Target: the HotDog ACOT-type domain of mouse mitochondrial acyl-coenzyme A thioesterase 10.

Target sequence: SYIEVLLPLGTDPELRDKYVTVQNTVRFGRILEDLDSLGVLVCYMHNHNHSTNMSLLSIVTVLVDKIDMCKHSLSPEQDIKFTGHVSWVGNTTMEVKMKMFQLHDDETYWPVLDATFVMVAQDSE

Starting antibody Fv, numbered sequentially along each chain: VH: QVQLVQSGAEVKKPGSSVKVSCKASGGNFNNDIIHWVRQAPGQGLEWIGRIIIRKDLTNYNQKFKGRATITADKSTSTAYMELSSLRSEDTAVYYCARQENIRIELLHYWGQGTLVTVSS VL: QIQLTQSPSSLSASVGDRVTITCSASSSEWDMYWYQQKPGKAPKAWIYYESKLQSGVPSRFSGSGSGTDYTLTISSLQPEDFATYYCQQHEGPLFTFGGGTKVEIK

This is the structural model for those sequences.
């Protein structure tokens, strides 16, 4: 139920064009879409790994509980790493904690953003 | 198979230096990140520093800055840690450890440890 | 540099007990890692990314975090779990270990 995703903005200019504005800033809306997709994936992986009844249901985001920007700014030209995991499980709900990091020249990933999403499993009729 | 084999135990006098070696096998040494961690008898783990082999980039715990020097020799796949101006409180088991990749700051593989005893 | 306060420093418990070890960090922004060390042996990587178990780690182990407080839990203590457990965090390239928790089996 723990997932890591890498976006190589530093070495893939075609990918970078999808994430960066003409003012050389990162499109935050695109980041939010990635967080939503990651949240869904984390929940499916959690349900699969724990063989829960929720593994056969559609997962949707119900609430973005918080998004905290860390003190380290978002760069348009550095690799991004997302991590995500289920932090709490209710009857039909799951809380997903996600973090976003960027690669620095010291060869470490520094935190940029923390996010908490609440996801709900439901029938996908 | 990844292995880290360290040099043997040493007995040193106060004020001298010690250089511990850590030979890596398996994997690609040029892509390795090698850390050094020590453990005094009956005590916890204490991080000394690391080297990113590919970039020859080092970082040190401030406590050891000026006394510890971490180096690597790519031709022999061996990392070294030298600690100078030894004192009795430097008596410890010194470990090298390998960080699997830059995305995960986890010390996955550890050497067997090298006991360094500092006594007069 | 990150400061980690690990508690308790030692504990004794019976086989089958639920054991919880805590690690308080000075920062919640950085991920938490855990290691197991048996006497006379090098530490082993145990838990990473706060809650993900290394390959070969029994499912009775779990990790979690809330704010700056992180825990390692053993749901049903076994004789082979006698060891010292260390938390670890980093700030950029700089690593810090907690003081360790020694688990003794009665």
């Amino acid at each position: 139920s723990y997932i890591e995703v890498l976006l190589p903005l530093g070495t893939d200019p075609e990918l970078r064009d999808k994430y960066v504005t003409v003012q050389n800033t990162v499109r935050f809306g695109r980041i939010l879409e990635d967080l939503d997709s990651l949240g869904v994936l984390v929940c499916y992986m959690h349900n699969h790994n724990h063989s829960t009844n929720m593994s056969l249901l559609s997962i949707v985001t119900v609430l973005v509980d918080k998004i905290d920007m860390c003190k380290h700014s978002l760069s348009p030209e550095q690799d991004i790493k997302f991590t995500g995991h289920v932090s709490w499980v209710g009857n039909t709900t799951m809380e997903v904690k996600m973090k976003m990091f960027q690669l620095h020249d010291d060869e470490t990933y520094w935190p940029v953003l923390d996010a908490t999403f609440v996801m709900v499993a439901q029938d996908s009729e | 198979q990844v292995q880290l084999v360290q040099s043997g135990a040493e007995v040193k006098k106060p004020g001298s230096s010690v250089k511990v070696s850590c030979k890596a096998s398996g994997g690609n040494f040029n892509n390795d990140i090698i850390h050094w961690v020590r453990q005094a008898p009956g005590q916890g783990l204490e991080w000394i520093g690391r080297i990113i082999i590919r970039k020859d980039l080092t970082n040190y715990n401030q406590k050891f800055k000026g006394r510890a020097t971490i180096t690597a020799d790519k031709s022999t796949s061996t990392a070294y840690m030298e600690l100078s101006s030894l004192r009795s409180e430097d008596t410890a088991v010194y470990y090298c450890a390998r960080q699997e990749n830059i995305r995960i700051e986890l010390l996955h593989y550890w050497g067997q440890g090298t006991l360094v005893t500092v006594s007069s | 540099q990150i400061q980690l306060t690990q508690s308790p420093s030692s504990l004794s418990a019976s086989v089958g007990d639920r054991v919880t070890i805590t690690c308080s960090a000075s920062s919640s922004e950085w991920d938490m890692y855990w290691y197991q060390q048996k006497p006379g042996k090098a530490p082993k990587a145990w838990i990473y990314y706060e809650s993900k178990l290394q390959s070969g780690v029994p499912s009775r182990f779990s990790g979690s975090g809330s704010g700056t407080d992180y825990t390692l839990t053993i749901s049903s203590l076994q004789p082979e779990d006698f060891a010292t457990y260390y938390c670890q965090q980093h700030e950029g390239p700089l690593f810090t270990f907690g003081g360790g928790t020694k688990v003794e089996i009665k």

Every structure and effect on binding described here was computed, not measured.

## Trial 1

The binder carrying heavy-chain R103G with light-chain E50D and K52R roughly matched the starting design in predicted binding, so the start remained the incumbent. Glycine kept the backbone hydrogen bond to target K81 but lost arginine's salt bridge to target E4 and its packing against E4, L6 and Y109. Light-chain D50 lost the salt bridge to target K97, while R52 still lay against target Y2. The heavy-chain arginine therefore seemed dispensable.

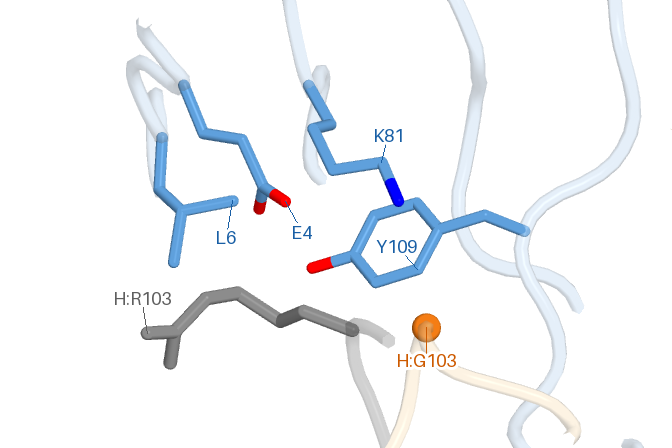
Heavy-chain R103G, with the old side chain gray, the new residue orange, and target E4, L6, K81 and Y109 blue. Only one of the repeated predictions is pictured each time, with dashes for its possible hydrogen bonds; the discussion ignores those that don't recur across predictions.

## Trial 2

Introducing heavy-chain I52R with light-chain E29Y, S51L and G92N sharply decreased predicted affinity, and the edits were dropped. Heavy-chain I52 had rested against target E107, and light-chain E29 against target C70 and P111, while the other two positions made only glancing contact. All four replacements were larger, so crowding was possible, but the complex could not be modelled reliably.

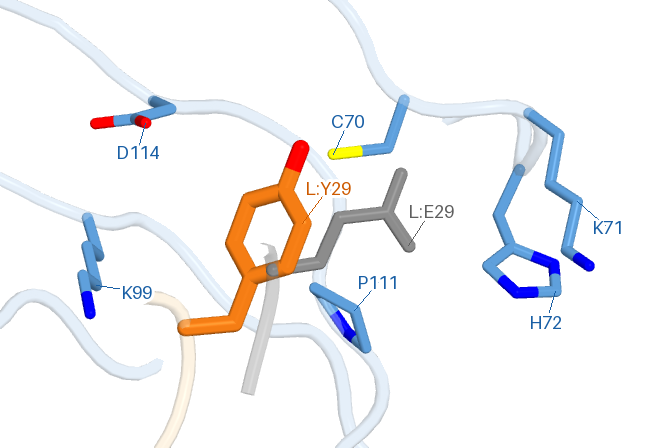
Light-chain E29Y, with target C70, K71, H72, K99, P111 and D114.

## Trial 3

In the model, heavy-chain R103A with light-chain D31L and S51T appeared to improve binding, and this design became the incumbent. Light-chain L31 exchanged a salt bridge with target K99 for packing against K99 and F101, whose aliphatic stem and aromatic ring plausibly suited leucine. Heavy-chain A103 gave up target E4 but retained contact with L6 and Y109 and the backbone bond to K81. Light-chain T51 only grazed the target, as serine had. No single edit could be credited.

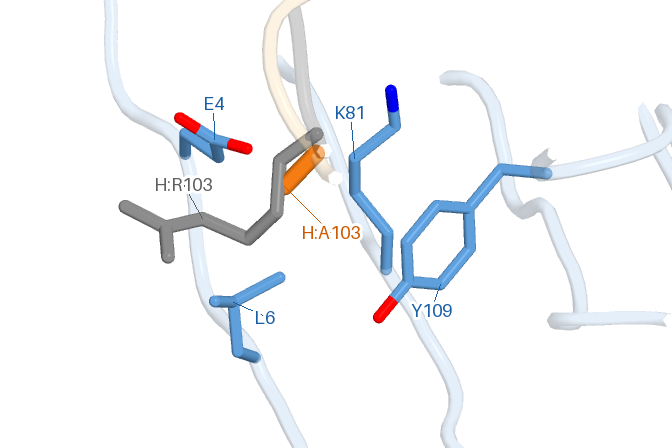
Heavy-chain R103A, with target E4, L6, K81 and Y109.

## Trial 4

Heavy-chain I52V and I102P with light-chain W30N and K52R registered a fall in predicted affinity and were not kept. Light-chain W30 had packed against target W110 and P111, whereas asparagine only brushed P111. Heavy-chain V52 and light-chain R52 preserved their contacts with target E107 and Y2, respectively. Heavy-chain P102 remained marginal, but its neighbor A103 lost target L6, so proline may have distorted CDR-H3.

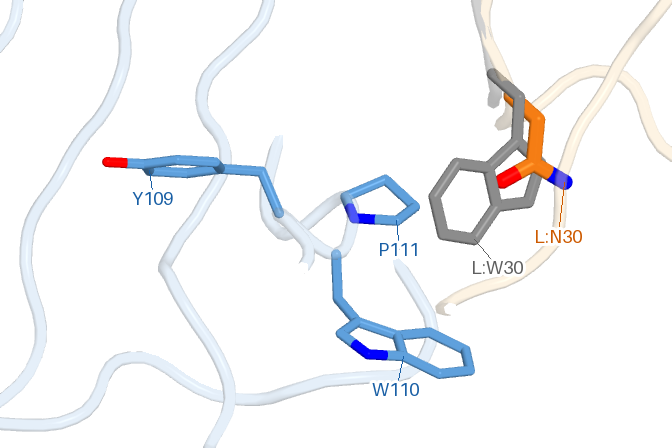
Light-chain W30N, with target Y109, W110 and P111.

## Trial 5

The heavy-chain R54Y and light-chain W30N and E50D edits severely compromised predicted affinity, and the incumbent stood. They removed the arginine that paired with target E107 and the tryptophan that covered target W110 and P111, and shortened a glutamate near target H85 and K99. No dependable pose emerged to show which change mattered.

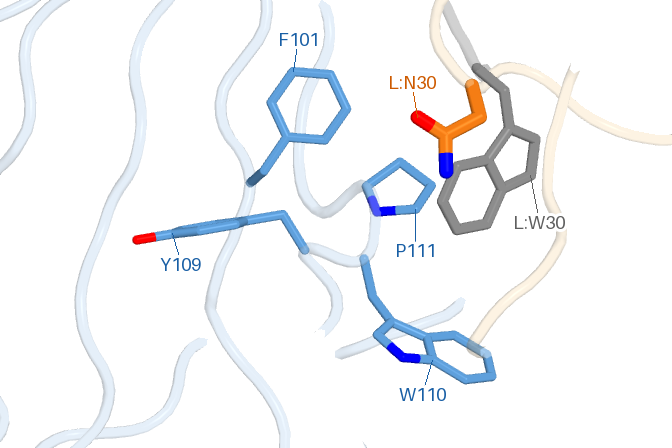
Light-chain W30N, with target F101, Y109, W110 and P111.

## Trial 6

A binder with heavy-chain N28T and A103L and light-chain L31P and H90N underperformed the incumbent in predicted binding and was set aside. Heavy-chain L103 kept the backbone bond to target K81 but, despite its size, lost target L6. Light-chain P31 held target F101 but lost K99, and light-chain Y49 lost its hydrogen bond to target E4. The other edited positions had little or no contact, so poorer packing was a plausible cause.

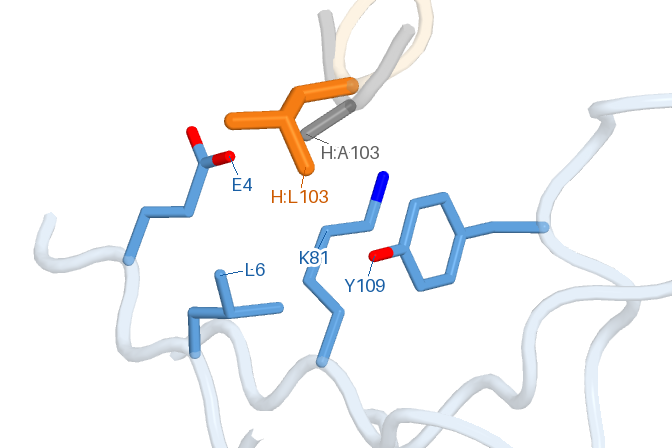
Heavy-chain A103L, with target E4, L6, K81 and Y109.

## Trial 7

Introducing heavy-chain I52V and R54Y with light-chain W30N increased predicted affinity, and all three were carried forward. Heavy-chain Y54 replaced the salt bridge to target E107 with a hydrogen bond and packing, V52 stayed against E107, and heavy-chain K55 gained a hydrogen bond to the target D105 backbone. Light-chain N30 gave up the tryptophan's packing, but light-chain E91 now reached target W110.

Each edit had already appeared in a losing design in trial 4 or 5. The smaller valine may have helped accommodate the tyrosine, though that pair was never tested alone.

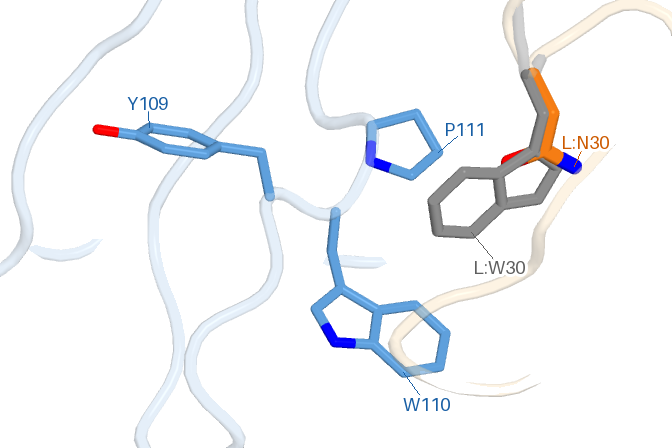
Light-chain W30N, with target Y109, W110 and P111.

## Trial 8

With heavy-chain N31D and light-chain E50D and K52R, predicted affinity was essentially flat, and the incumbent stayed. Light-chain D50 formed a salt bridge with target K99, which glutamate had only grazed, and R52 kept the contact with target Y2. Heavy-chain position 31 remained off the interface. Losses may have offset the gain, as light-chain S28 no longer bonded to target K99 and light-chain P93 left target T108.

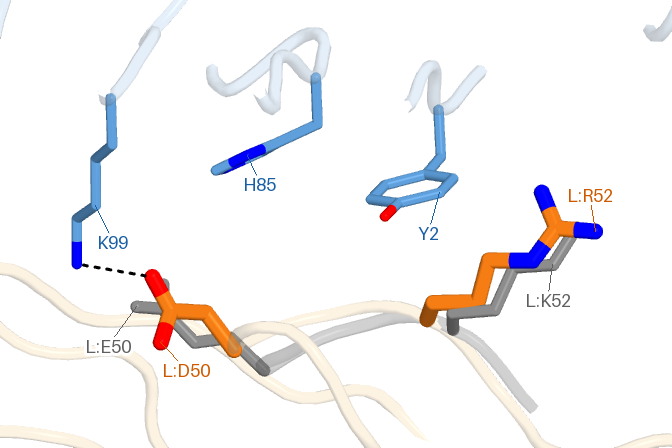
Light-chain E50D and K52R, with target Y2, H85 and K99.

## Trial 9

Heavy-chain N31D with light-chain E50D, K52R and F95W registered no clear change in predicted affinity and was not adopted. The salt bridge from light-chain D50 to target K99 reappeared, and R52 again met target Y2. The only addition to trial 8, light-chain W95, made no lasting target contact, just like phenylalanine, so the larger ring apparently offered nothing.

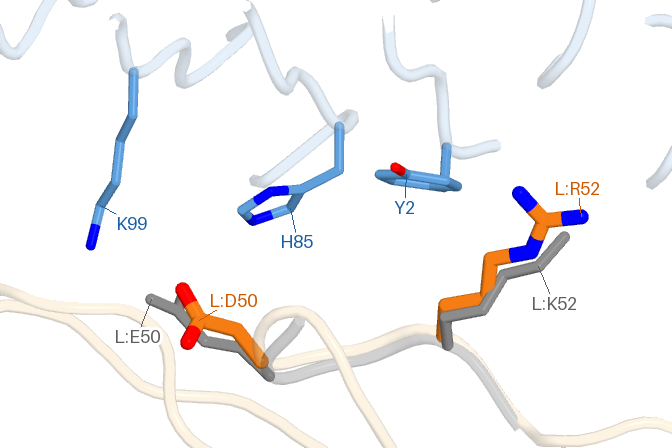
Light-chain E50D and K52R, with target Y2, H85 and K99.

## Trial 10

The heavy-chain I102P and A103F and light-chain L31D edits greatly weakened predicted affinity and were discarded. In the incumbent, heavy-chain I102 touched target L103, heavy-chain A103 touched target L6, and light-chain L31 lay across target K99 and F101. Adding rigidity, bulk and charge at these largely nonpolar contacts could have disrupted them, but the new pose was too uncertain to tell.

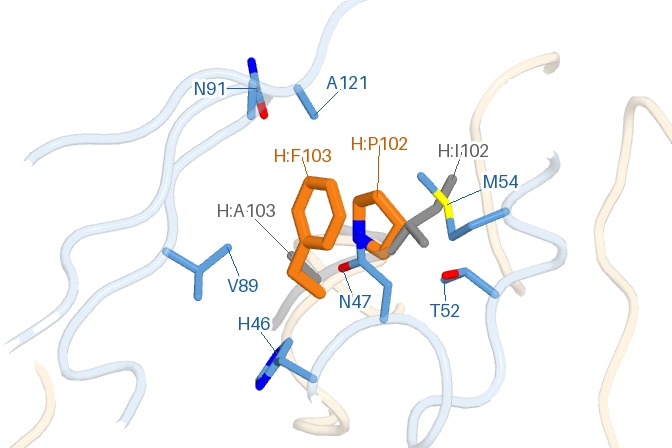
Heavy-chain A103F and I102P, with the old binder laid onto the new pose, and target H46, N47, T52, M54, V89, N91 and A121.

## Trial 11

The binder carrying heavy-chain Y54R with light-chain E50H and T51W fell far short of the incumbent in predicted binding and was not kept. The restored heavy-chain arginine did not recover its salt bridge to target E107, and heavy-chain contacts with target D105, L6 and Y109 were lost. Light-chain H50 and W51 both pressed against target H85, with W51 also hydrogen bonding to it and reaching Y2. These rings may have gained local contact at the cost of unseating the heavy chain.

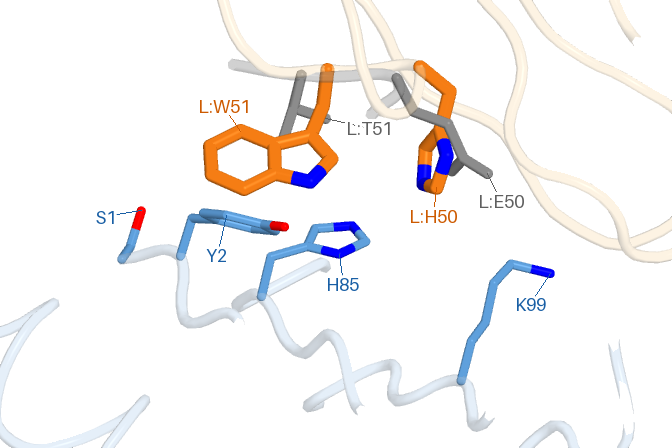
Light-chain T51W and E50H, with target S1, Y2, H85 and K99.

## Trial 12

Introducing heavy-chain I102M with light-chain E29M and P93K decreased predicted affinity steeply, leaving the incumbent in place. Heavy-chain I102 had contacted target L103, light-chain E29 target C70 and P111, and light-chain P93 target D106 and T108. Losing proline may have loosened CDR-L3, but without a trustworthy pose the contacts could not explain the result.

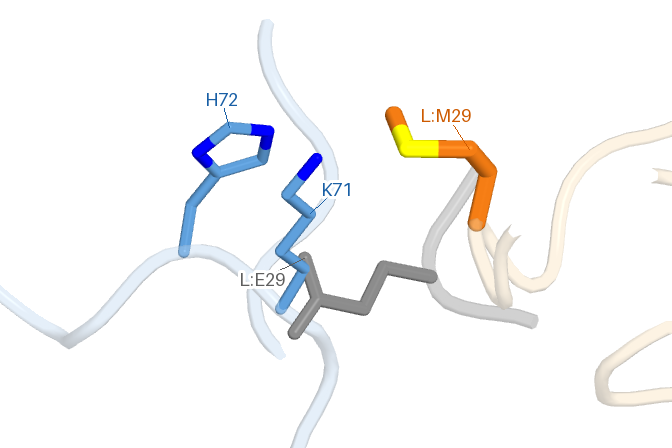
Light-chain E29M, with the old binder laid onto the new pose, and target K71 and H72.

## Trial 13

In the model, heavy-chain N31S and L57Q with light-chain L31D and T51F left binding far worse, and none was retained. The binder could not be placed with confidence. The edits removed leucines that had contacted target D106, K99 and F101, and put a ring where threonine had met target H85. Aspartate at light-chain 31 recalled trial 10, and bulk at light-chain 51 recalled trial 11, making both suspects.

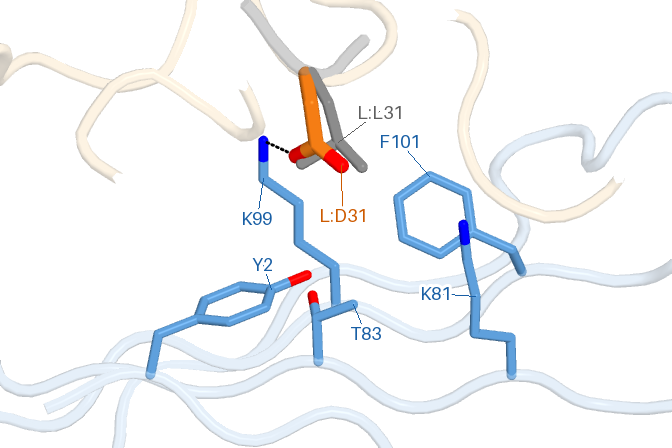
Light-chain L31D, with target Y2, K81, T83, K99 and F101.

## Trial 14

Heavy-chain N101S and H108A with light-chain E50D and K52R registered a rise in predicted affinity, giving a new incumbent. Light-chain D50 again gained the salt bridge to target K99, and R52 stayed against target Y2. Neither heavy-chain position made steady target contact before or after. Because the light-chain pair had brought no gain in trials 8 and 9, the smaller CDR-H3 residues may have helped indirectly through loop shape, although the contacts did not show how.

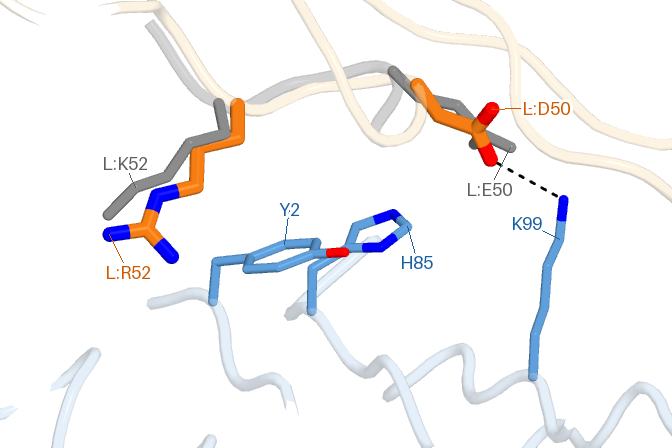
Light-chain E50D and K52R, with target Y2, H85 and K99.

## Trial 15

The heavy-chain Y54R and light-chain H90N and F95Y edits left predicted affinity about the same, and the incumbent was kept. Arginine again lost tyrosine's contacts with target E107. Neither new light-chain residue engaged the target, though light-chain P93 regained target T108. The tyrosine thus seemed replaceable here, which pointed toward the light-chain rings as the larger problem in trial 11.

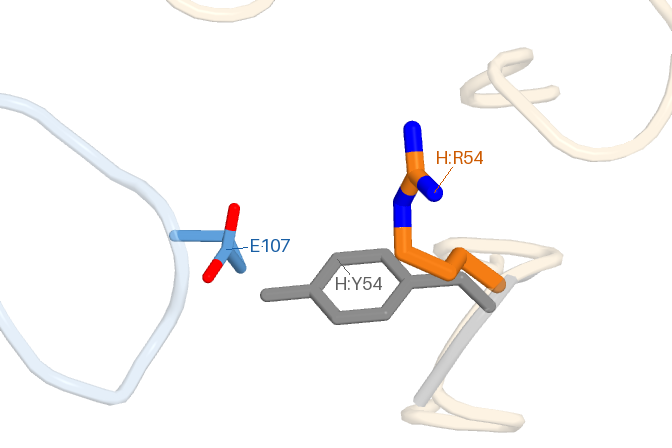
Heavy-chain Y54R, with target E107.

## Final design

The best design came from trial 14. It carried heavy-chain I52V, R54Y, N101S, R103A and H108A, and light-chain W30N, D31L, E50D, S51T and K52R. Its predicted binding was far better than that of the start, and its interface was modelled with moderate confidence.

Final sequence: VH: QVQLVQSGAEVKKPGSSVKVSCKASGGNFNNDIIHWVRQAPGQGLEWIGRIVIYKDLTNYNQKFKGRATITADKSTSTAYMELSSLRSEDTAVYYCARQESIAIELLAYWGQGTLVTVSS VL: QIQLTQSPSSLSASVGDRVTITCSASSSENLMYWYQQKPGKAPKAWIYYDTRLQSGVPSRFSGSGSGTDYTLTISSLQPEDFATYYCQQHEGPLFTFGGGTKVEIK

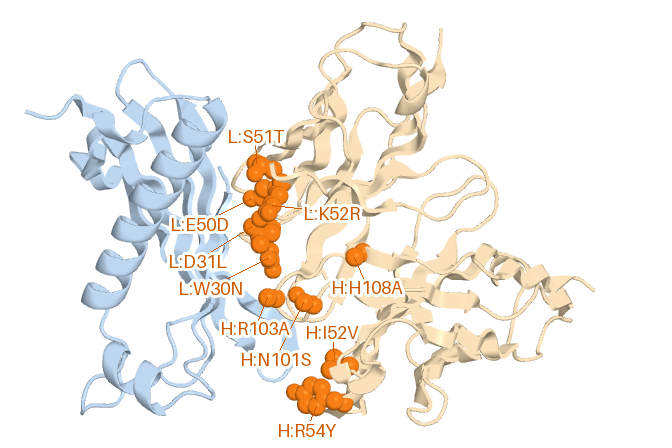
The whole final complex, with the target pale blue, the binder pale orange, and side chains that differ from the start as orange spheres.

## What the predictions favored

On the heavy chain, the predictions favored surrounding the target's acidic D105–E107 stretch with hydrogen bond donors (R50, Y54, K55) and aliphatic packing (V52, L57), although Y54 was not essential. A small residue suited heavy-chain 103, whose backbone bonded to target K81, while acidic heavy-chain E105 paired with the same lysine.

On the light chain, they favored leucine at 31 against target K99 and F101, and a compact threonine at 51 against target H85. Light-chain Y49 covered target Y2, E4 and T83, and D50 paired with target K99, though it fared well only alongside light-chain R52. Light-chain E29, E91 and P93 supplied packing against target P111, W110 and D106, respectively.

The predictions argued against proline at heavy-chain 102, large hydrophobic residues at heavy-chain 103, aspartate or proline at light-chain 31, bulky residues at light-chain 51, and replacing light-chain E29 or P93. All these preferences were inferred from grouped edits, and the same edit could fare differently with different partners.